Target, a calcium-binding protein from Gammaproteobacteria (possibly a single domain): MLTQFQIKKLTKIFNCYDFDNSGFLEKYDFTRRSERRYEIAGWDPNSAQAKELESLNMQHWEAFSHYADSNSDGKITLKEWLAVFDSQISGKPVAFDSFPLHLQHFFEAILKSLDADGSGDYSYFEYAQLLKNFGTYDDATVKSLFDKMDINGDGEFSLDEMKHAFAEFYMSDDLNAPGNLVFGPLE

Starting binder, a nanobody: QVQLQESGGGLVQAGGSLRLSCAASAAVSNAYYMGWYRQAPGKERAAAAAAVGGTPLYAADSVKGRFTISRDNAKNTVYLQMNSLKPEDTAVYYCAARWDRRTRKYYWGQGTQVTVSS

Co-folded model of the target and the binder:
Amino acid sequence: MLTQFQIKKLTKIFNCYDFDNSGFLEKYDFTRRSERRYEIAGWDPNSAQAKELESLNMQHWEAFSHYADSNSDGKITLKEWLAVFDSQISGKPVAFDSFPLHLQHFFEAILKSLDADGSGDYSYFEYAQLLKNFGTYDDATVKSLFDKMDINGDGEFSLDEMKHAFAEFYMSDDLNAPGNLVFGPLE
Amino acid sequence: QVQLQESGGGLVQAGGSLRLSCAASAAVSNAYYMGWYRQAPGKERAAAAAAVGGTPLYAADSVKGRFTISRDNAKNTVYLQMNSLKPEDTAVYYCAARWDRRTRKYYWGQGTQVTVSS
């Protein structure tokens, strides 16, 4: 059973996907997110990287709509969105491996798109690029969020730290979990 | 259906400037996304500069402060102003644009060669 705090966080993601504020998600909402990602990265849309991200995002849409779109009308309501996460992640450990595989693969593609030099480390600049998918924030806000998540104080996140932050956002009921802020402030 | 045609390329010495033009067969004021991509010999094509709704979205680190994307709605043309050119800017430059947010349709020009001599 999802808590009210988990519902609040998952609703934020639904609203970020719901580009036209229609109250439901369609295939277009998912493809637009991957398109936005590689446009921010400066990738050629016909490149292997862009095609791989699109393919993984399509797998994510197909897997998610299989469980959520019970009447097969190509539309997913907020209630259906929350019900899928309740069924797939509720009660599991707060860990990246608790995600269904289609989400793990999509998130790994997102993280790969952010790692401009292939180092496996994510700087303030790379984090700022992630946030462009979720809203418009000034530099002070982005810096504050980055600093709150950089618990070790070393100025970079590892791949494992980013994966854990994603897991905290989707799964944690701890109001103080640093990953609650990974996709921007909660409002 | 939409056609894009670049012009303004050529040979220029390092430190020089060029302005690339991209003439469109559809109203650029209605374009959601406009970008300039480049492909150097042996390299993958990648964005040099791009804008969404007239607001800059992207500039490659190697061109920040030197390249500016803009548009002229009356002339139906997108521009790339390139200043302080370097030999590593030598590439074929392509104009790309999207008009429909709901479909994945990028329109591409044929490319224009920019050669920067040392």

The site lies on target helices bearing Tyr28, Arg32, Glu35, Arg36, Glu39 and Ile40, and on loops bearing Phe19, Asp20 and Gly42 to Pro45. The nanobody meets it with all three CDR loops and part of its framework. Numbering is sequential along each chain, rather than by an antibody scheme.

All structures and outcomes here are predictions; none is measured. Each trial mutates the incumbent, the best design so far, and is compared with it.

## Trial 1: position 57

Should p.Leu57Tyr be made, predicted recognition of the target will deteriorate sharply. Leu57, in CDR2, rests against target Glu39 and Ile40, whereas the tyrosine variant has no reliable docking. The larger, rigid ring may not fit there. Leucine stays.

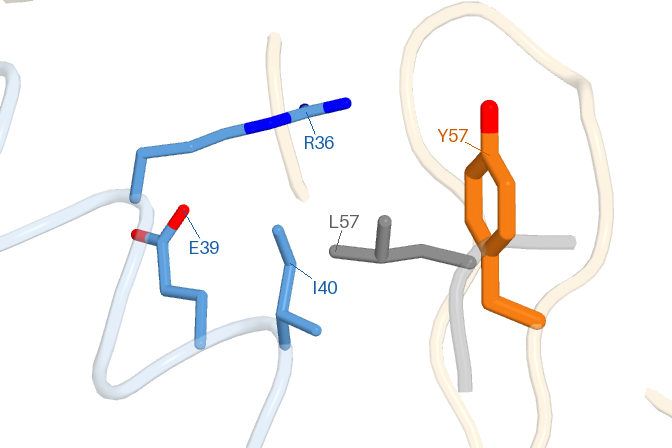
p.Leu57Tyr overlaid on the incumbent's pose near target Arg36, Glu39 and Ile40, with the old side chain gray, the new orange and target residues blue. Dashes in these pictures mark polar contacts in a single prediction; the text goes by what most predictions agree on, which may be fewer bonds.

## Trial 2: position 58

Variant p.Tyr58Asn is predicted to be affinity-enhancing. The CDR2 tyrosine lies against target Ile40, Ala41 and Gly42. Asparagine instead hydrogen-bonds to target Gln129 and Lys132 and leans on the lysine. Its small amide plausibly suits this neighboring polar patch. The variant becomes the incumbent.

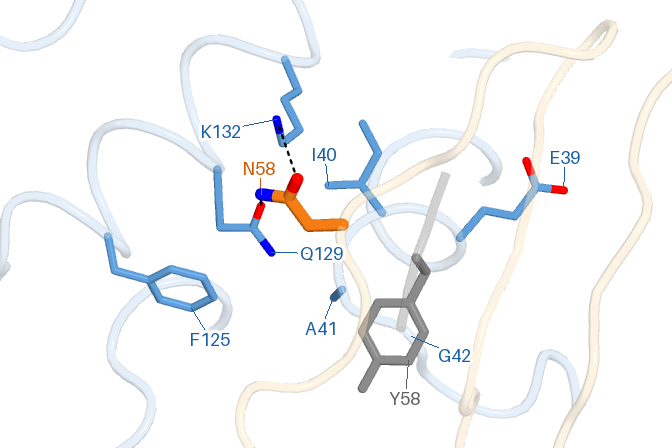
p.Tyr58Asn with target Glu39 to Gly42, Phe125, Gln129 and Lys132.

## Trial 3: CDR1 and CDR2

Computed affinity following p.Ala31Ile/p.Tyr33Phe/p.Val52Arg/p.Asn58Pro decreases greatly, and no convincing complex forms. In the incumbent, binder Ala31 has no stable contact, Tyr33 touches target Glu39, and Val52 grazes target Arg36 and Glu39. Arginine at 52 might repel Arg36, and proline forfeits the hydrogen bonds of Asn58, but these effects cannot be separated. None of the mutations is kept.

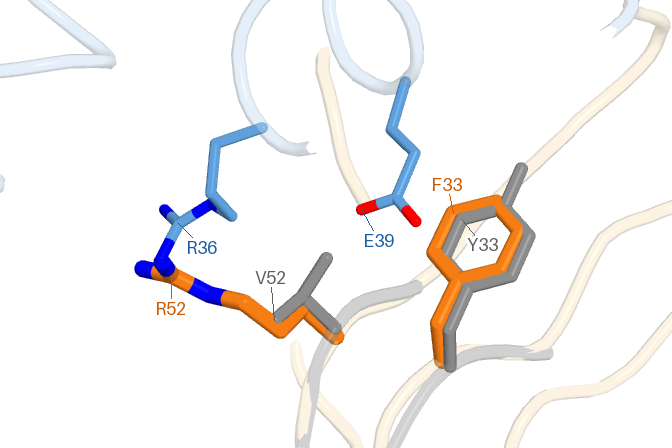
p.Val52Arg and p.Tyr33Phe overlaid on the incumbent's pose near target Arg36 and Glu39.

## Trial 4: position 98

If you make p.Arg98Tyr, predicted binding goes down steeply. Arg98, in CDR3, forms salt bridges with target Glu35 and Glu39, which sit one helical turn apart. Neutral tyrosine cannot pair with those charges, which probably explains why the variant finds no dependable pose. Arginine stays.

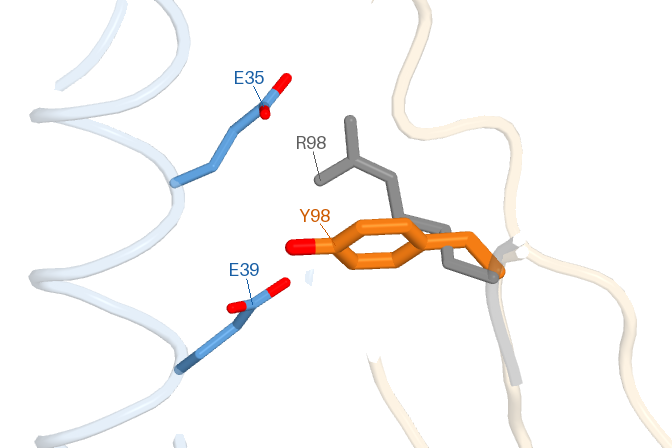
p.Arg98Tyr overlaid on the incumbent's pose near target Glu35 and Glu39.

## Trial 5: position 106

With p.Tyr106Ile, the binder is expected to bind far less tightly. This CDR3 tyrosine hydrogen-bonds to target Glu39 and lies against Glu39 and Pro45. Isoleucine offers neither a hydroxyl nor a flat ring, and its placement on the target is uncertain. Either feature may matter, and tyrosine is retained.

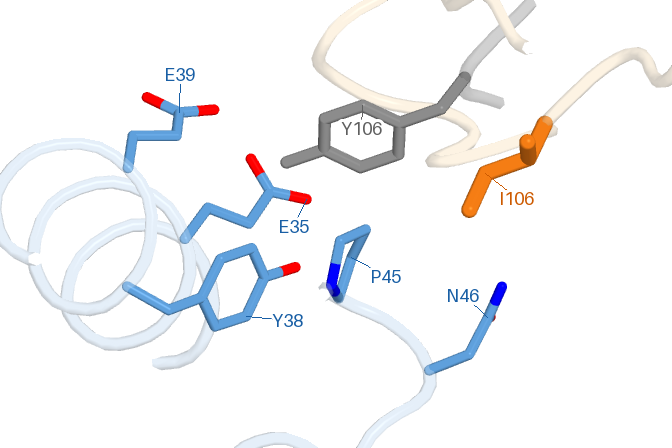
p.Tyr106Ile with target Glu35, Tyr38, Glu39, Pro45 and Asn46.

## Trial 6: position 104

For p.Arg104Ser, the predicted outcome is a large loss of affinity. Arg104, in CDR3, forms a salt bridge with target Glu54 and hydrogen bonds to target Tyr38 and the Pro45 backbone. Short, neutral serine cannot span these partners, and the variant has no trustworthy docking. This incumbent appears to depend on that reach, and stands unchanged.

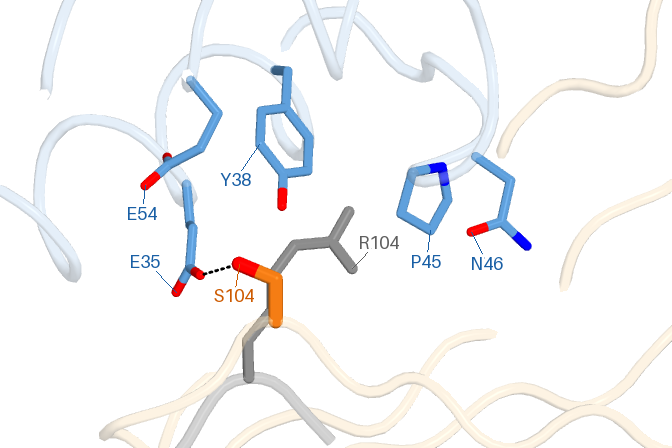
p.Arg104Ser with target Glu35, Tyr38, Pro45, Asn46 and Glu54.

## Trial 7: position 101

Should p.Arg101Leu be made, modelled recognition will improve. The CDR3 arginine contacts only target Phe19; leucine keeps that contact and adds target Tyr28 and Arg32. A nonpolar side chain plausibly suits the aromatic rings and avoids placing positive charge near Arg32. Leu101 is carried forward.

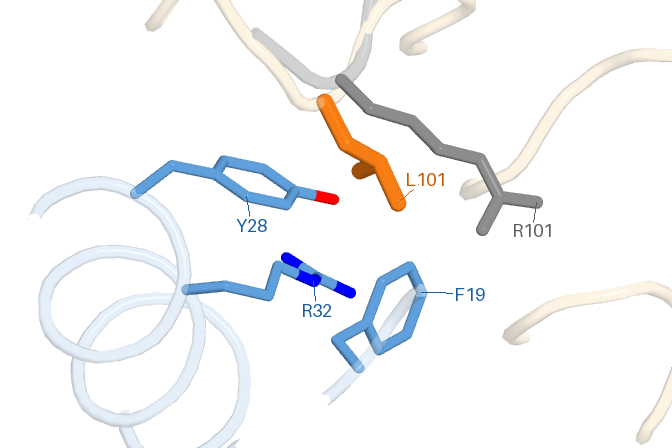
p.Arg101Leu with target Phe19, Tyr28 and Arg32.

## Trial 8: position 52

Variant p.Val52Phe is classed by prediction as affinity-enhancing. Valine in CDR2 only brushes target Arg32, Arg36 and Glu39. Phenylalanine settles against Arg36, Glu39 and Ile40, apparently filling space that valine leaves open.

Binder Arg104 also rearranges, giving up target Tyr38 and Pro45 for contact with Thr31 and a salt bridge to Glu35. Phe52 joins the incumbent.

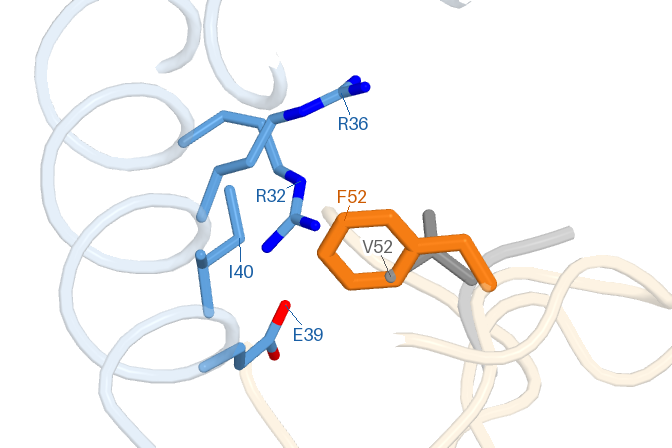
p.Val52Phe with target Arg32, Arg36, Glu39 and Ile40.

## Trial 9: all three CDRs

Predicted affinity following p.Tyr33Phe/p.Phe52Ile/p.Asn58Tyr/p.Leu101Arg decreases. Binder Phe33 still touches target Glu39, but Ile52 scarcely reaches the surface that phenylalanine covers. Tyr58 loses the hydrogen bonds to target Gln129 and Lys132. Arg101 gives up target Arg32, touching Phe19 and making a backbone hydrogen bond with Tyr28.

Two earlier favorable mutations are reversed here, which fits the decline without assigning blame to either. The incumbent stands.

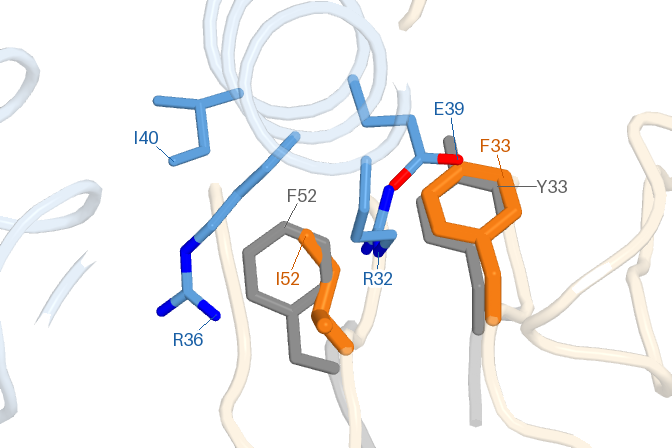
p.Phe52Ile and p.Tyr33Phe with target Arg32, Arg36, Glu39 and Ile40.

## Trial 10: position 98

If you make p.Arg98Ser, computed binding falls a long way, with no credible pose. Serine removes the close approach of like charges between binder Arg98 and target Arg32, but also the salt bridges to Glu35 and Glu39. Since small serine and bulky tyrosine both fare badly, the missing charge is a likelier cause than size. Arg98 stays.

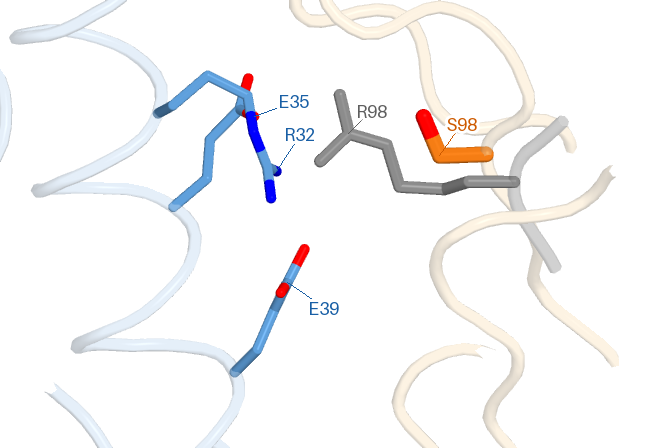
p.Arg98Ser with target Arg32, Glu35 and Glu39.

## Trial 11: all three CDRs

With p.Tyr32Gly/p.Phe52Tyr/p.Arg102Leu/p.Tyr106Lys, the binder is expected to bind much more weakly, and its docking is unresolved. Binder Tyr32 has no lasting contact to lose, and position 52 gains just a hydroxyl. Leu102, however, cannot keep arginine's salt bridges to target Asp20 and Glu26, and Lys106 removes the ring lying on target Glu39 and Pro45. These losses are plausible but unproven causes. The set is discarded.

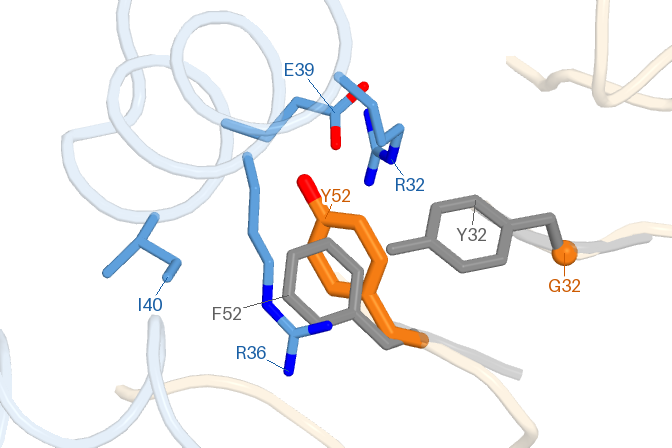
p.Phe52Tyr and p.Tyr32Gly overlaid on the incumbent's pose near target Arg32, Arg36, Glu39 and Ile40.

## Trial 12: all three CDRs

For p.Tyr32Phe/p.Pro56Lys/p.Arg98Gln/p.Leu101Arg, the prediction is a large loss of affinity. Binder Tyr32 and Pro56 make no consistent target contacts. Gln98 lacks the charge that pairs with target Glu35 and Glu39, and Arg101 replaces the leucine lying against target Tyr28 and Arg32. No reliable complex emerges, in keeping with the other replacements of Arg98, and nothing is adopted.

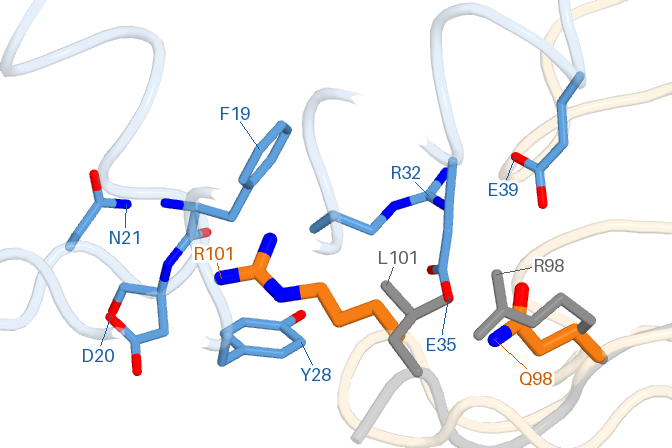
p.Leu101Arg and p.Arg98Gln overlaid on the incumbent's pose near target Phe19, Asp20, Tyr28, Arg32, Glu35 and Glu39.

## Trial 13: CDR2 and CDR3

Should p.Thr55Gln/p.Leu57Ile/p.Asn58Leu/p.Arg104Ser be made, predicted recognition will improve. Binder position 55 has no steady contact before or after. Where Leu57 now only skims the target, Ile57 rests on Ile40 and makes a backbone hydrogen bond with Lys132. Leu58 surrenders the hydrogen bonds to target Gln129 and Lys132 and lightly touches Glu39, Ile40 and Gly42. Ser104 trades salt bridges with target Glu35 and Glu54 for a hydrogen bond to Glu35. Meanwhile, binder Leu101 regains target Phe19 and leaves Tyr28.

The same serine is very costly in trial 6, so context matters. Perhaps Leu101, Phe52 and Ile57 now supply enough support to spare the arginine. The contacts do not fully explain the gain, and no single mutation earns the credit. All four enter the incumbent.

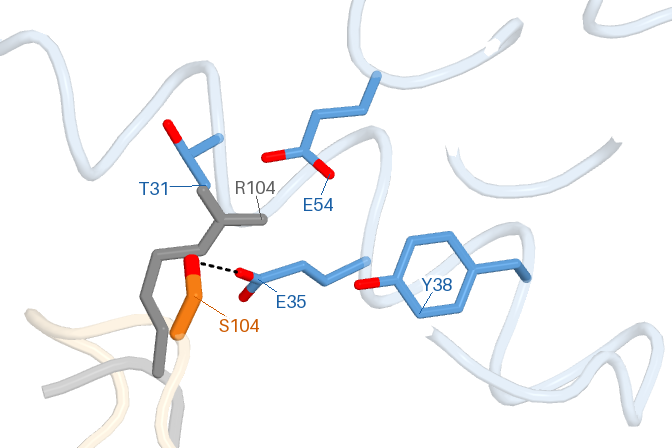
p.Arg104Ser with target Thr31, Glu35, Tyr38 and Glu54.

## Trial 14: all three CDRs

Variant p.Tyr33Trp/p.Phe52Leu/p.Leu101Ile/p.Ser104Asp is predicted to be strongly affinity-lowering. Binder Trp33 keeps contact with target Glu39, but Leu52 merely grazes Arg36, and binder Ile57 loses its hold on Ile40. Ile101 retains target Arg32 and makes a backbone hydrogen bond with Tyr28, but loses Phe19. Asp104 drops the hydrogen bond to target Glu35, which it may repel. Looser packing and like charges could both contribute. The incumbent is kept.

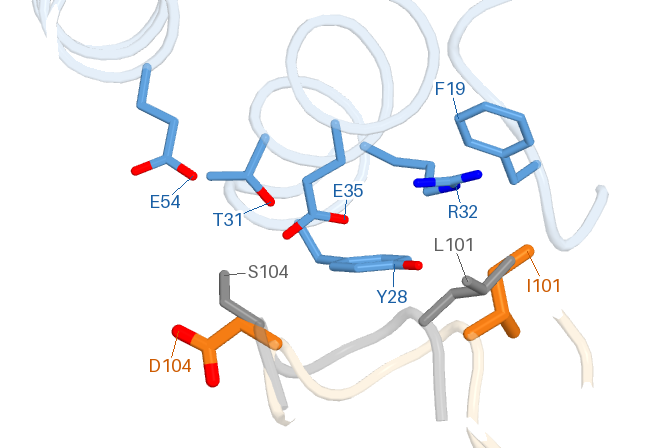
p.Leu101Ile and p.Ser104Asp with target Phe19, Tyr28, Thr31, Arg32, Glu35 and Glu54.

## Trial 15: CDR2 and CDR3

Modelled affinity following p.Phe52His/p.Ile57Glu/p.Arg98Asn/p.Thr103Gly decreases markedly, leaving no dependable pose. His52 and Glu57 replace nonpolar side chains that cover target Ile40, and Asn98 cannot form salt bridges with target Glu35 and Glu39. Binder Thr103 has only a faint contact with Glu35 to lose. Removing Arg98 might suffice to explain the result. The variant is set aside.

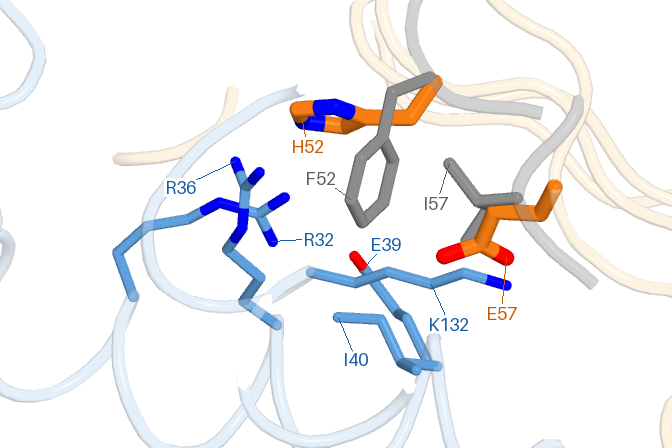
p.Phe52His and p.Ile57Glu overlaid on the incumbent's pose near target Arg32, Arg36, Glu39, Ile40 and Lys132.

## Trial 16: all three CDRs

If you make p.Tyr33Phe/p.Phe52Arg/p.Leu58Pro/p.Leu101Arg, predicted binding drops sharply, and the complex cannot be placed with confidence. Binder Arg52 and Arg101 replace hydrophobic contacts with positive charges near target Arg36 and Arg32, respectively. Pro58 replaces a lightly engaged leucine and may distort CDR2. Phe33 and Arg101 still permit docking in trial 9, so suspicion falls on Arg52 and Pro58, both shared with trial 3. The incumbent remains.

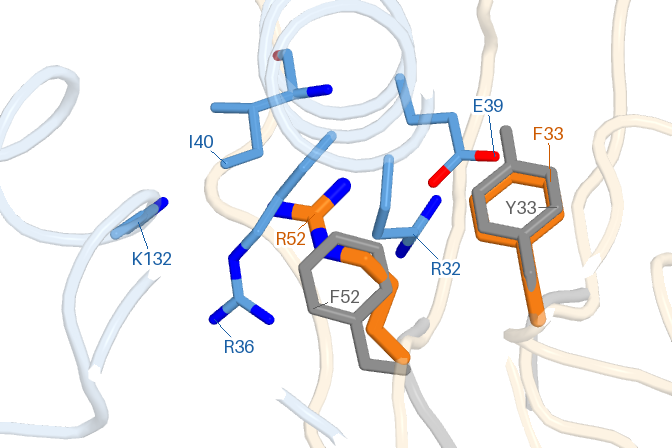
p.Phe52Arg and p.Tyr33Phe overlaid on the incumbent's pose near target Arg32, Arg36, Glu39, Ile40 and Lys132.

## The resulting design

The best design overall comes from trial 13 and carries p.Val52Phe/p.Thr55Gln/p.Leu57Ile/p.Tyr58Leu/p.Arg101Leu/p.Arg104Ser relative to the start. It is predicted to bind far better than the starting nanobody, with a confidently modelled interface.

Final binder: QVQLQESGGGLVQAGGSLRLSCAASAAVSNAYYMGWYRQAPGKERAAAAAAFGGQPILAADSVKGRFTISRDNAKNTVYLQMNSLKPEDTAVYYCAARWDLRTSKYYWGQGTQVTVSS

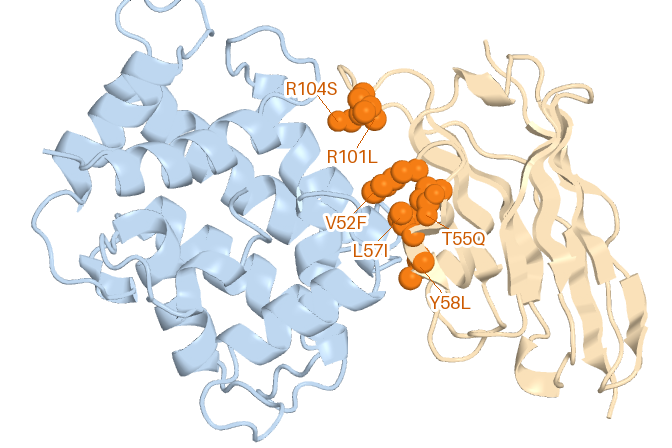
The whole final complex, with the target pale blue, the binder pale orange and side chains that differ from the start as orange spheres.

## What this target wants

The predictions favor a binder centered on target Glu35 and Glu39, with Arg98 pairing with both and Tyr106 hydrogen-bonding to Glu39 while covering Pro45. Around them, they favor hydrophobic packing: phenylalanine at 52 against target Arg36, Glu39 and Ile40, leucine at 101 against Phe19 and Arg32, and an aliphatic side chain at 57 against Ile40.

Other contacts persist without being tested alone. Binder Tyr33 touches target Glu39, and Arg102 pairs with Asp20. In the framework, Arg45 pairs with target Asp44, Ala47 shares a backbone hydrogen bond with Gly42, and Tyr37 and Trp108 rest on Pro45.

Positions 58 and 104 depend on context: asparagine and arginine serve in earlier designs, while leucine and serine are supported only as part of a combination. The predictions argue against replacing Arg98 or Tyr106, or placing tyrosine at 57. Less directly, from combined mutations, they disfavor smaller or charged residues at 52, proline at 58 and an acid at 104.